# Shaping a helical minibinder against holo-[acyl-carrier-protein] synthase

The site on holo-[acyl-carrier-protein] synthase posed a problem of mixed chemistry: a binder had to cover nonpolar surface while accommodating nearby charges and the exposed backbone of a loop. All structures and binding effects below were computed, not measured.

Target sequence: MQTSSSTHVRVGVDLVDVARLTRFALEHSTELATVFTERELTYCRLKRRCYEHMAARFAAKEAVLKAFGTGMGQGMCWTDVEVVSEGTGRPRVLLHGYVADYAQKRGLLELDISLSHTTGMAIAQVITVWQKRREE

Starting binder: MSEDERDEQQIRHLAVEVYFLSEGDDDDDDRRLREARRQVRRLLRKLRGKPGLYRRAQRLLREIERALRRVRRRRRR

In silico complex, binder last:
């Protein structure tokens, strides 16, 4: 099978130590809104293991940046990568602001995630599909 | 958004990244810390006339350099 356009895949994965995230949340509580949207915080605080859910969401933000091949800075905000859960509880990523613009300019076609955690660790895996750009 | 707001935002978000890298054990930690250092050095040049933000960026640079030393010592053990 042959397509009329080229695509390529980029993957990001990140592991977050739940104890490290917990310490951040307790010792740097004023910075939680720098990292998490109000919707993310509201969702996580309803969970019995709220710090595991926060750690998974931070891992997702990191995994997205790794898949984009970039880090923090250049106008990107942690809250520009938002993890939302639908009625089924399946997570999705919403991109906002500068990060959404960055993705659009670079030809992002699809973004999907998977989250998991165990005692002490959270993992996020992100798969992105991009439209291949011609040599400029 | 003003240039000062963008610079402050960049400092805040880099500080979060560095916090998690400083005690991490990822093979990429050295590369990511070096990238953060590059960005903070650029900010310091921009912020010379803005002493509050300049001092925050200076503190962040020191944290990055301490984190780099820890990451490099761990890899040599």
């Amino acid at each position: 099978m042959q397509t009329s356009s080229s695509t390529h895949v980029r993957v990001g994965v990140d592991l977050v130590d739940v104890a490290r995230l917990t310490r951040f949340a307790l010792e740097h509580s004023t910075e939680l809104a720098t990292v998490f949207t109000e919707r993310e915080l509201t969702y996580c605080r309803l969970k019995r293991r709220c710090y595991e859910h926060m750690a998974a969401r931070f891992a997702a933000k990191e995994a997205v940046l790794k898949a984009f091949g970039t880090g923090m800075g250049q106008g990107m905000c942690w809250t520009d990568v938002e993890v939302v859960s639908e009625g089924t509880g399946r997570p999705r990523v919403l991109l906002h602001g500068y990060v959404a613009d960055y993705a659009q300019k670079r030809g992002l076609l699809e973004l999907d995630i998977s989250l998991s955690h165990t005692t002490g660790m959270a993992i996020a895996q992100v798969i992105t599909v991009w439209q291949k750009r011609r040599e400029e | 958004m003003s240039e000062d707001e963008r610079d402050e935002q960049q400092i805040r978000h880099l500080a979060v990244e560095v916090y998690f890298l400083s005690e991490g054990d990822d093979d990429d930690d050295d590369r990511r810390l070096r990238e953060a250092r590059r960005q903070v050095r650029r900010l310091l040049r921009k912020l010379r006339g803005k002493p509050g933000l300049y001092r925050r960026a200076q503190r962040l640079l020191r944290e990055i350099e301490r984190a780099l030393r820890r990451v490099r010592r761990r890899r040599r053990r």

Each step applied several swaps to the best binder so far, the incumbent, which was replaced only when outperformed. Swapped residues belong to the binder, and their contact partners to the target.

## Step 1: R6T, Q9W, L14F, Q39L

In helix 1, Arg6, Gln9 and Leu14 made little contact; in helix 2, Gln39 hydrogen-bonded to the Met72 backbone. Applied to the starting design, the swaps strongly disfavored predicted binding. Trp9 reached Cys77 and Phe14 reached Met72, but Leu39 disengaged, and binder His13 lost its backbone bond to Trp78. Added packing apparently could not repay lost hydrogen bonds.

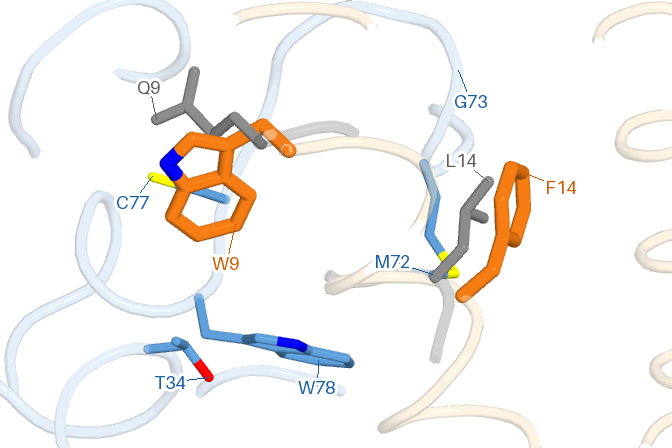
Q9W and L14F (old side chains gray, new orange) beside target Met72 and Cys77 (blue). These views use one predicted model apiece and draw its polar contacts as dashes; the text counts only contacts that most of the models share.

## Step 2: Q10L, H13Y, E17W, Y19E

His13 hydrogen-bonded with Trp78, Glu17 lay against Met72 and Trp78, and Tyr19 covered Arg20, Phe24 and His28. Predicted binding strength fell below the incumbent's. Tyr13 reached Leu65 and Trp17 bonded to Glu62, but the Trp78 hydrogen bonds vanished and Glu19 hardly engaged, losses that probably outweighed the gains.

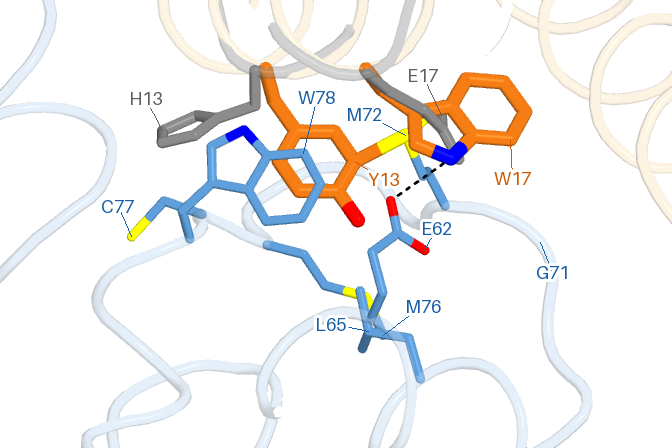
H13Y and E17W near target Glu62, Leu65 and Trp78.

## Step 3: R6E, R12K, F20Q, R32K

Phe20 sat among Arg20, Leu21, Phe24 and Phe58, while Arg12 and Arg32 formed salt bridges with Glu31 and Glu62, respectively. With these swaps, the binder was expected to bind far worse. No reliable pose emerged; placing a polar amide in a largely nonpolar pocket was one plausible cause.

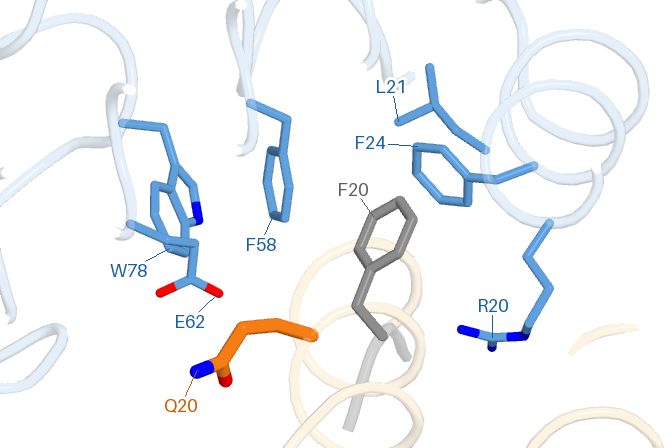
F20Q among target Leu21, Phe24 and Phe58.

## Step 4: R6K, F20M, E23R, R32F

Phe20 again left its pocket, while Glu23 gave up its pairing with Arg20, and Arg32 with Glu62. The computed comparison with the incumbent came out far worse. The binder could not be placed confidently, though a positive charge facing target Arg20 would likely be repelled.

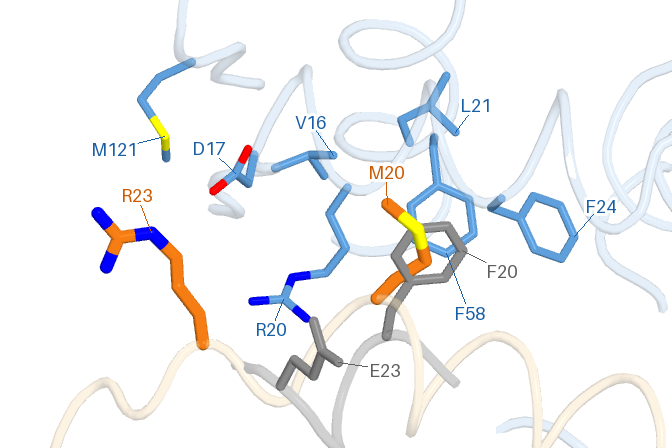
F20M and E23R near target Arg20 and Phe58.

## Step 5: R12Y, Y19H, E23V

Arg12 had paired with Glu31, and both Tyr19 and Glu23 held Arg20. The modelled effect was to reduce binding sharply. No dependable geometry resulted, but removing charged partners while shrinking an aromatic ring may have left helix 1 poorly anchored.

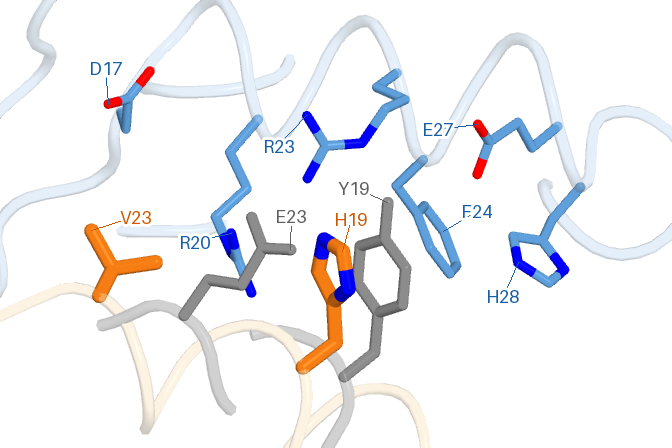
Y19H and E23V near target Arg20, Phe24 and His28.

## Step 6: Q10T, S22D, E35R, R42E

Gln10 grazed Gly73 and Gln74, Ser22 hydrogen-bonded to Arg20, and Glu35 and Arg42 in helix 2 lacked steady partners. This mutant showed enhanced predicted binding and became the incumbent. Arg35 met Gly71 and bonded to the Met72 backbone, while the other new residues made little or no contact. Arginine's reach may have helped, although no swap was isolated.

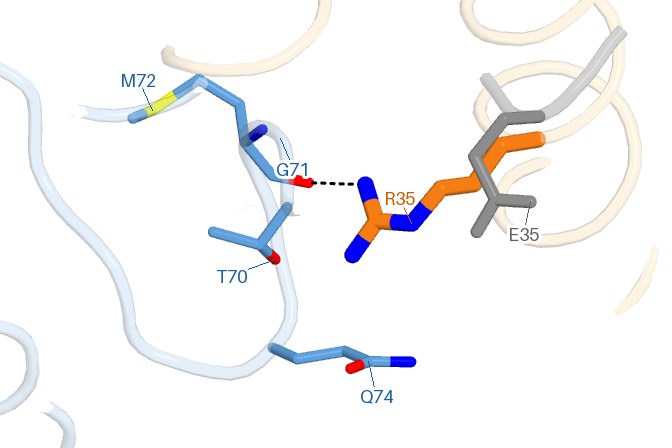
E35R beside target Gly71 and Met72.

## Step 7: Y19E, E23H, R32Q, Q39M

Tyr19 and Glu23 rested on Arg20, Arg32 paired with Glu62, and Gln39 bonded to Met72. Applied to the incumbent, the swaps disfavored modelled binding. Glu19 kept its backbone bond to Arg20 but lacked the ring's packing, and His23 and Gln32 scarcely engaged. A new salt bridge from binder Asp28 to Lys66 apparently could not compensate.

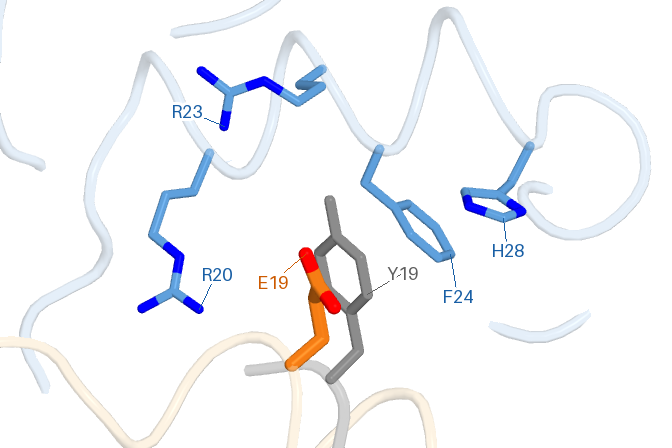
Y19E beside target Arg20, Phe24 and His28.

## Step 8: H13F, E17L, Y19W, D28E

His13 and Glu17 touched Met72 and Trp78, with Glu17 near the like-charged Glu62; Tyr19 lay on Phe24 and His28, and Asp28 was unengaged. Predicted binding strength rose, making this variant the incumbent.

Phe13 reached Leu65 and Met76 while keeping its backbone bond to Trp78, and Leu17 leaned on Trp78 without the charge conflict. Trp19 hydrogen-bonded to His28, and Glu28 paired with Lys66. Better nonpolar burial and charge matching probably shared the credit.

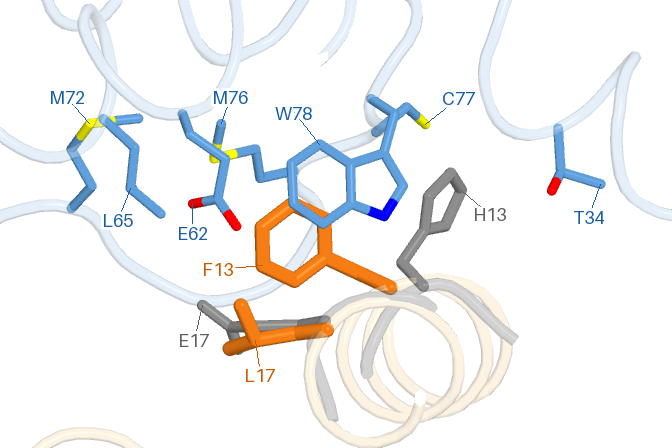
H13F and E17L near target Glu62, Leu65 and Trp78.

## Step 9: T10S, L17E, W19Y, D27E

Thr10 bonded to the Gly75 backbone, Leu17 touched Trp78, and Trp19 bonded to His28; Asp27 had no partner. Once swapped, the binder was predicted to bind worse. Ser10 lost the loop bond and Glu17 again approached Glu62, both plausible costs. Tyr19 remained engaged, bonding to the Phe24 backbone.

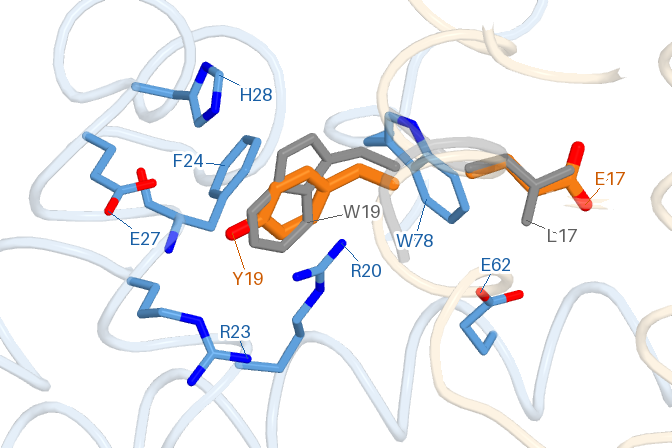
W19Y and L17E near target Phe24, Glu62 and Trp78.

## Step 10: F13H, F20Y, E23D, R32K

Phe13 lay against Leu65 and Trp78, and Phe20 against Phe24 and Phe58; Glu23 and Arg32 formed salt bridges. Against the incumbent, the computed result was far worse. Asp23 kept its bridges and Lys32 switched to Asp14, but His13 lost Leu65 and Cys77, and Tyr20 lost Phe24. More polar rings seemed ill suited to these nonpolar patches.

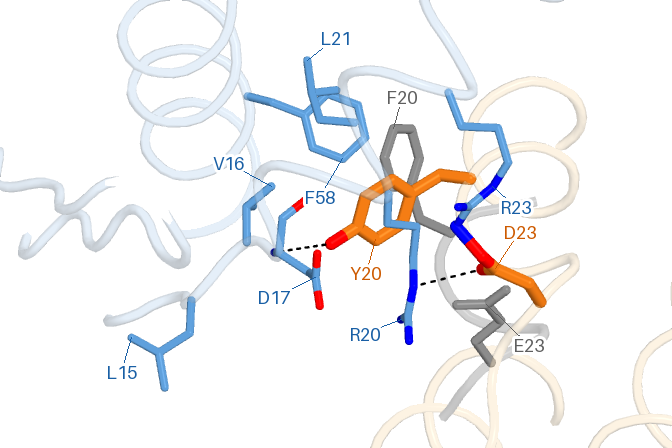
F20Y and E23D near target Asp17, Arg20 and Arg23.

## Step 11: R6F, D7S, F13Q, F20T

Both phenylalanines left their patches, and Arg6 and Asp7, near target Gln74, changed too. What this did to predicted binding was reduce it greatly. Gln13 hydrogen-bonded with Trp78 but missed Leu65 and Met76, while Thr20 lost Arg20 and Leu21. Hydrogen bonding seemingly could not replace aromatic bulk.

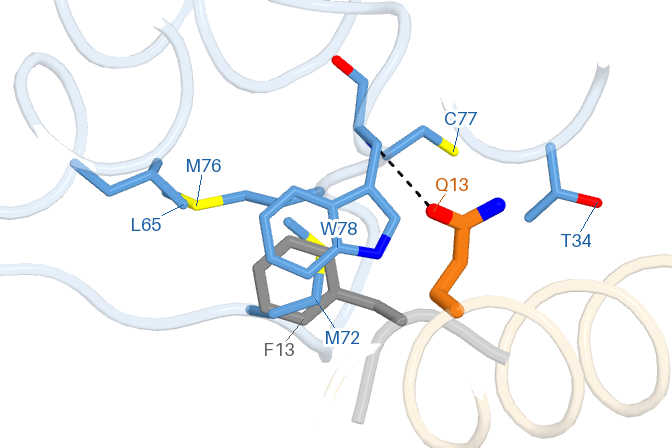
F13Q among target Leu65, Met72 and Trp78.

## Step 12: R6K, F13P, E28I, R35E

Arg6 touched Gly75, the Phe13 backbone bonded to Trp78, Glu28 paired with Lys66, and Arg35 now only brushed Gly69 and Thr70. The mutant's predicted binding was severely diminished, with no trustworthy pose. Proline lacks a backbone NH and may have distorted helix 1.

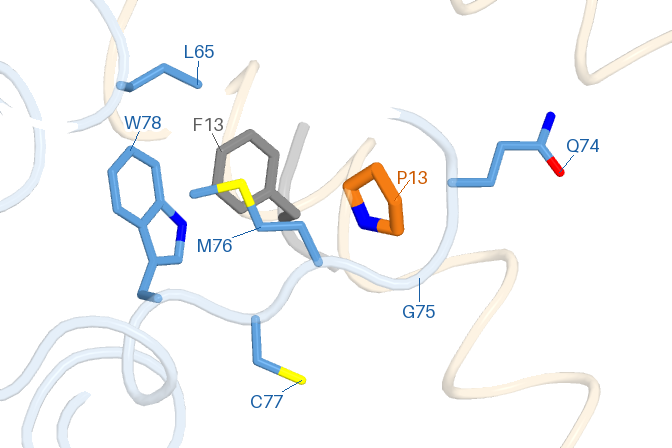
F13P, laid onto the incumbent's pose, near target Leu65 and Trp78.

## Step 13: F13L, D22P, E23S, R35Q

Phe13 reached Leu65, and Glu23 bridged target Arg20 and Arg23; Asp22 and Arg35 were peripheral. Applied to the incumbent, these swaps heavily disfavored computed binding. Leu13 fell short of Leu65 and Ser23 held nothing. Either loss, or a helix strained by Pro22, could have been responsible.

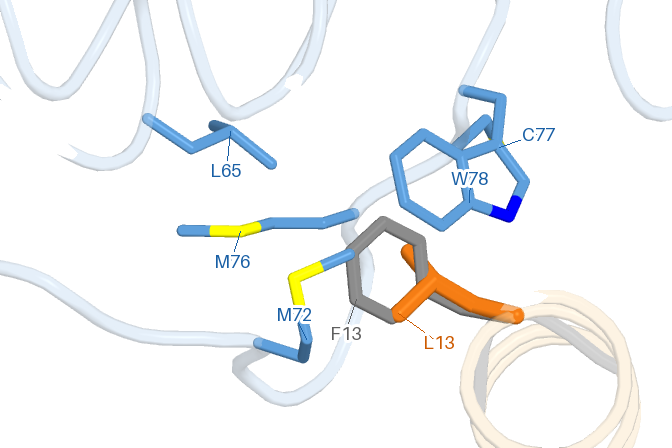
F13L beside target Leu65, Met76 and Trp78.

## Step 14: F13I, W19H, F20L, R35K

Phe13, Trp19 and Phe20 together spanned the target from Leu65 to His28. The variant's modelled binding strength was far below the incumbent's. Ile13 lost Leu65 and the Trp78 backbone bond, His19 left Arg20 and Arg23, and Leu20 lost Leu21. Hydrophobicity without broad rings appeared insufficient.

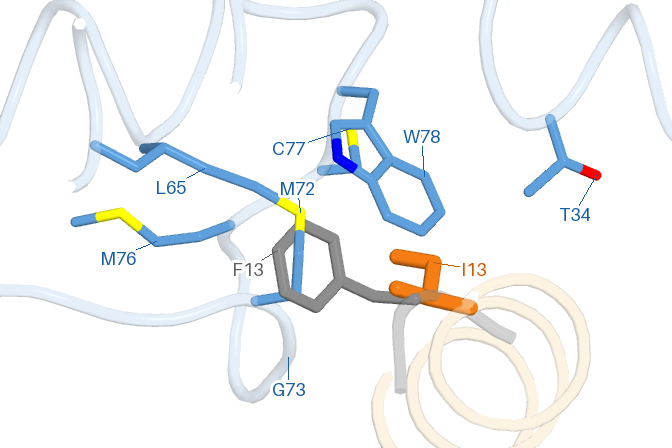
F13I near target Leu65, Cys77 and Trp78.

## Step 15: Q9D, F13L, F20W, D22E

Gln9 touched Cys77, Phe13 reached Leu65, and Phe20 occupied the pocket by Phe58. With these swaps, much poorer binding was expected. Trp20 retained the pocket contacts, but the pose shifted, Leu13 again missed Leu65, and binder residues 6, 9 and 10 released the loop. The larger ring may have displaced the helix, though F13L confounded that reading.

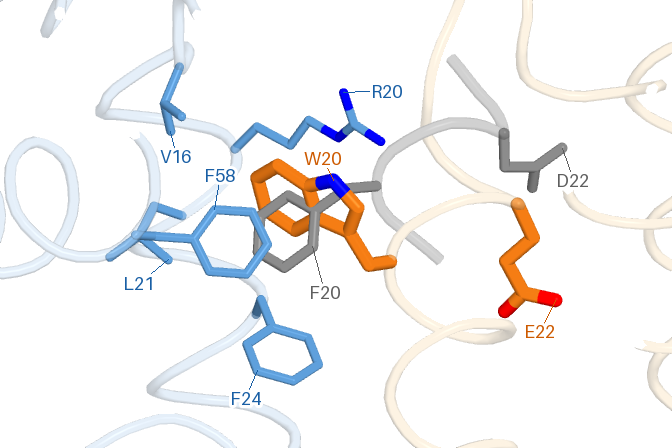
F20W and D22E near target Arg20, Phe24 and Phe58.

## Step 16: R6L, V16L, L17M, E23R

Binder Val16 nestled among Phe24, Val35, Phe58 and Trp78, while Leu17 touched Trp78 and Glu23 held the target arginines. The prediction came out far worse than the incumbent's. Met17 kept Trp78, but Leu16 lost Val35 and Phe58, and binder Arg23 found no partner. Poor steric fit and charge repulsion were likely contributors.

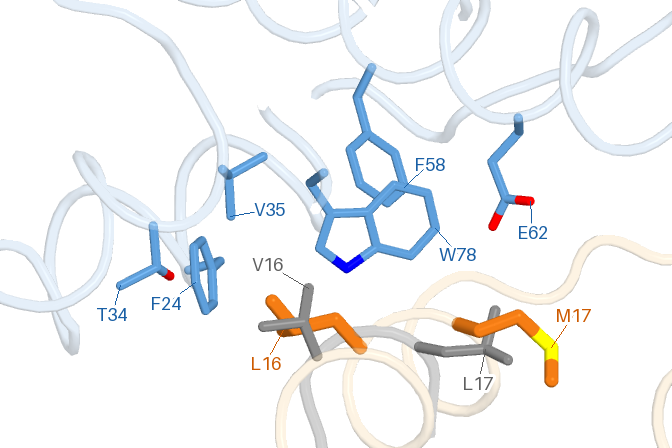
V16L and L17M among target Val35, Phe58 and Trp78.

## Step 17: S2T, W19Y, D26T

Ser2 and Asp26 lay in loops without steady contacts, while Trp19 covered Arg20, Arg23, Phe24 and His28. The predicted effect was to improve binding, and the variant became the incumbent. Tyr19 traded the His28 hydrogen bond for one to the Phe24 backbone; neither threonine engaged. The contacts did not clearly explain the gain, and W19Y had also accompanied a loss in step 9.

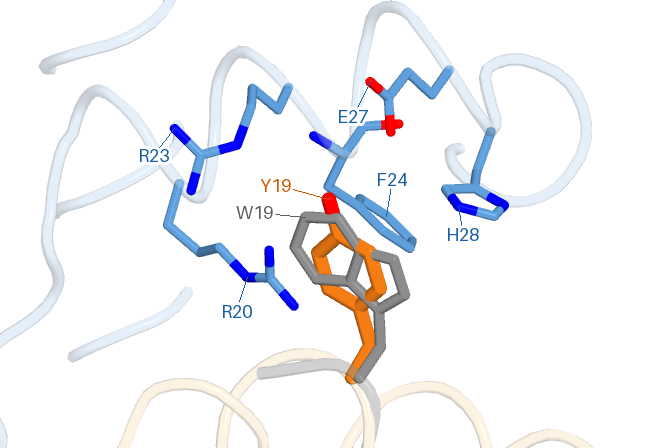
W19Y beside target Arg20, Phe24 and His28.

## The accumulated swaps

The step 17 design was the best overall, predicted to bind far better than the start. It carried S2T, Q10T, H13F, E17L, S22D, D26T, D28E, E35R and R42E, with position 19 restored to tyrosine.

Final binder: MTEDERDEQTIRFLAVLVYFLDEGDTDEDDRRLRRARRQVRELLRKLRGKPGLYRRAQRLLREIERALRRVRRRRRR

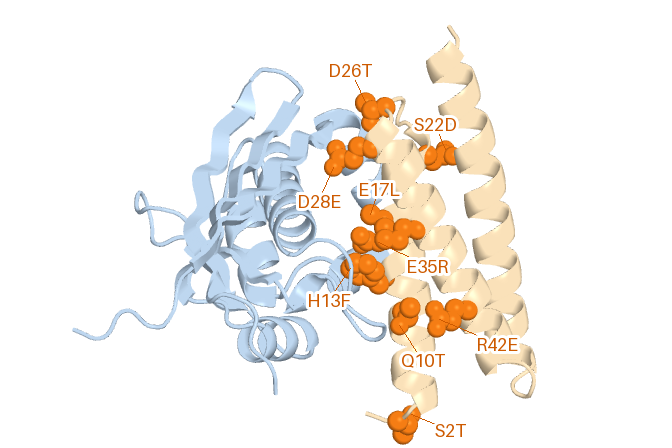
The final complex, with the target pale blue, the binder pale orange and side chains differing from the start as orange spheres.

The predictions favored a nonpolar face on binder helix 1: Phe13 against Leu65 and Trp78, a compact Val16, an uncharged Leu17, and Phe20 against Leu21, Phe24 and Phe58. Position 19 suited a large aromatic able to hydrogen-bond, either tyrosine or tryptophan. Around this core, they favored Thr10 bonding to the Gly75 backbone, and complementary charges: Glu23 facing target Arg20 and Arg23, Glu28 facing Lys66, and Arg32 facing Glu62.

Because swaps always came in groups, each preference remained an inference. The predictions disfavored designs that replaced either phenylalanine, enlarged Val16, put glutamate or histidine at 19, returned an acid to 17, removed the acid at 23, or introduced proline into helix 1.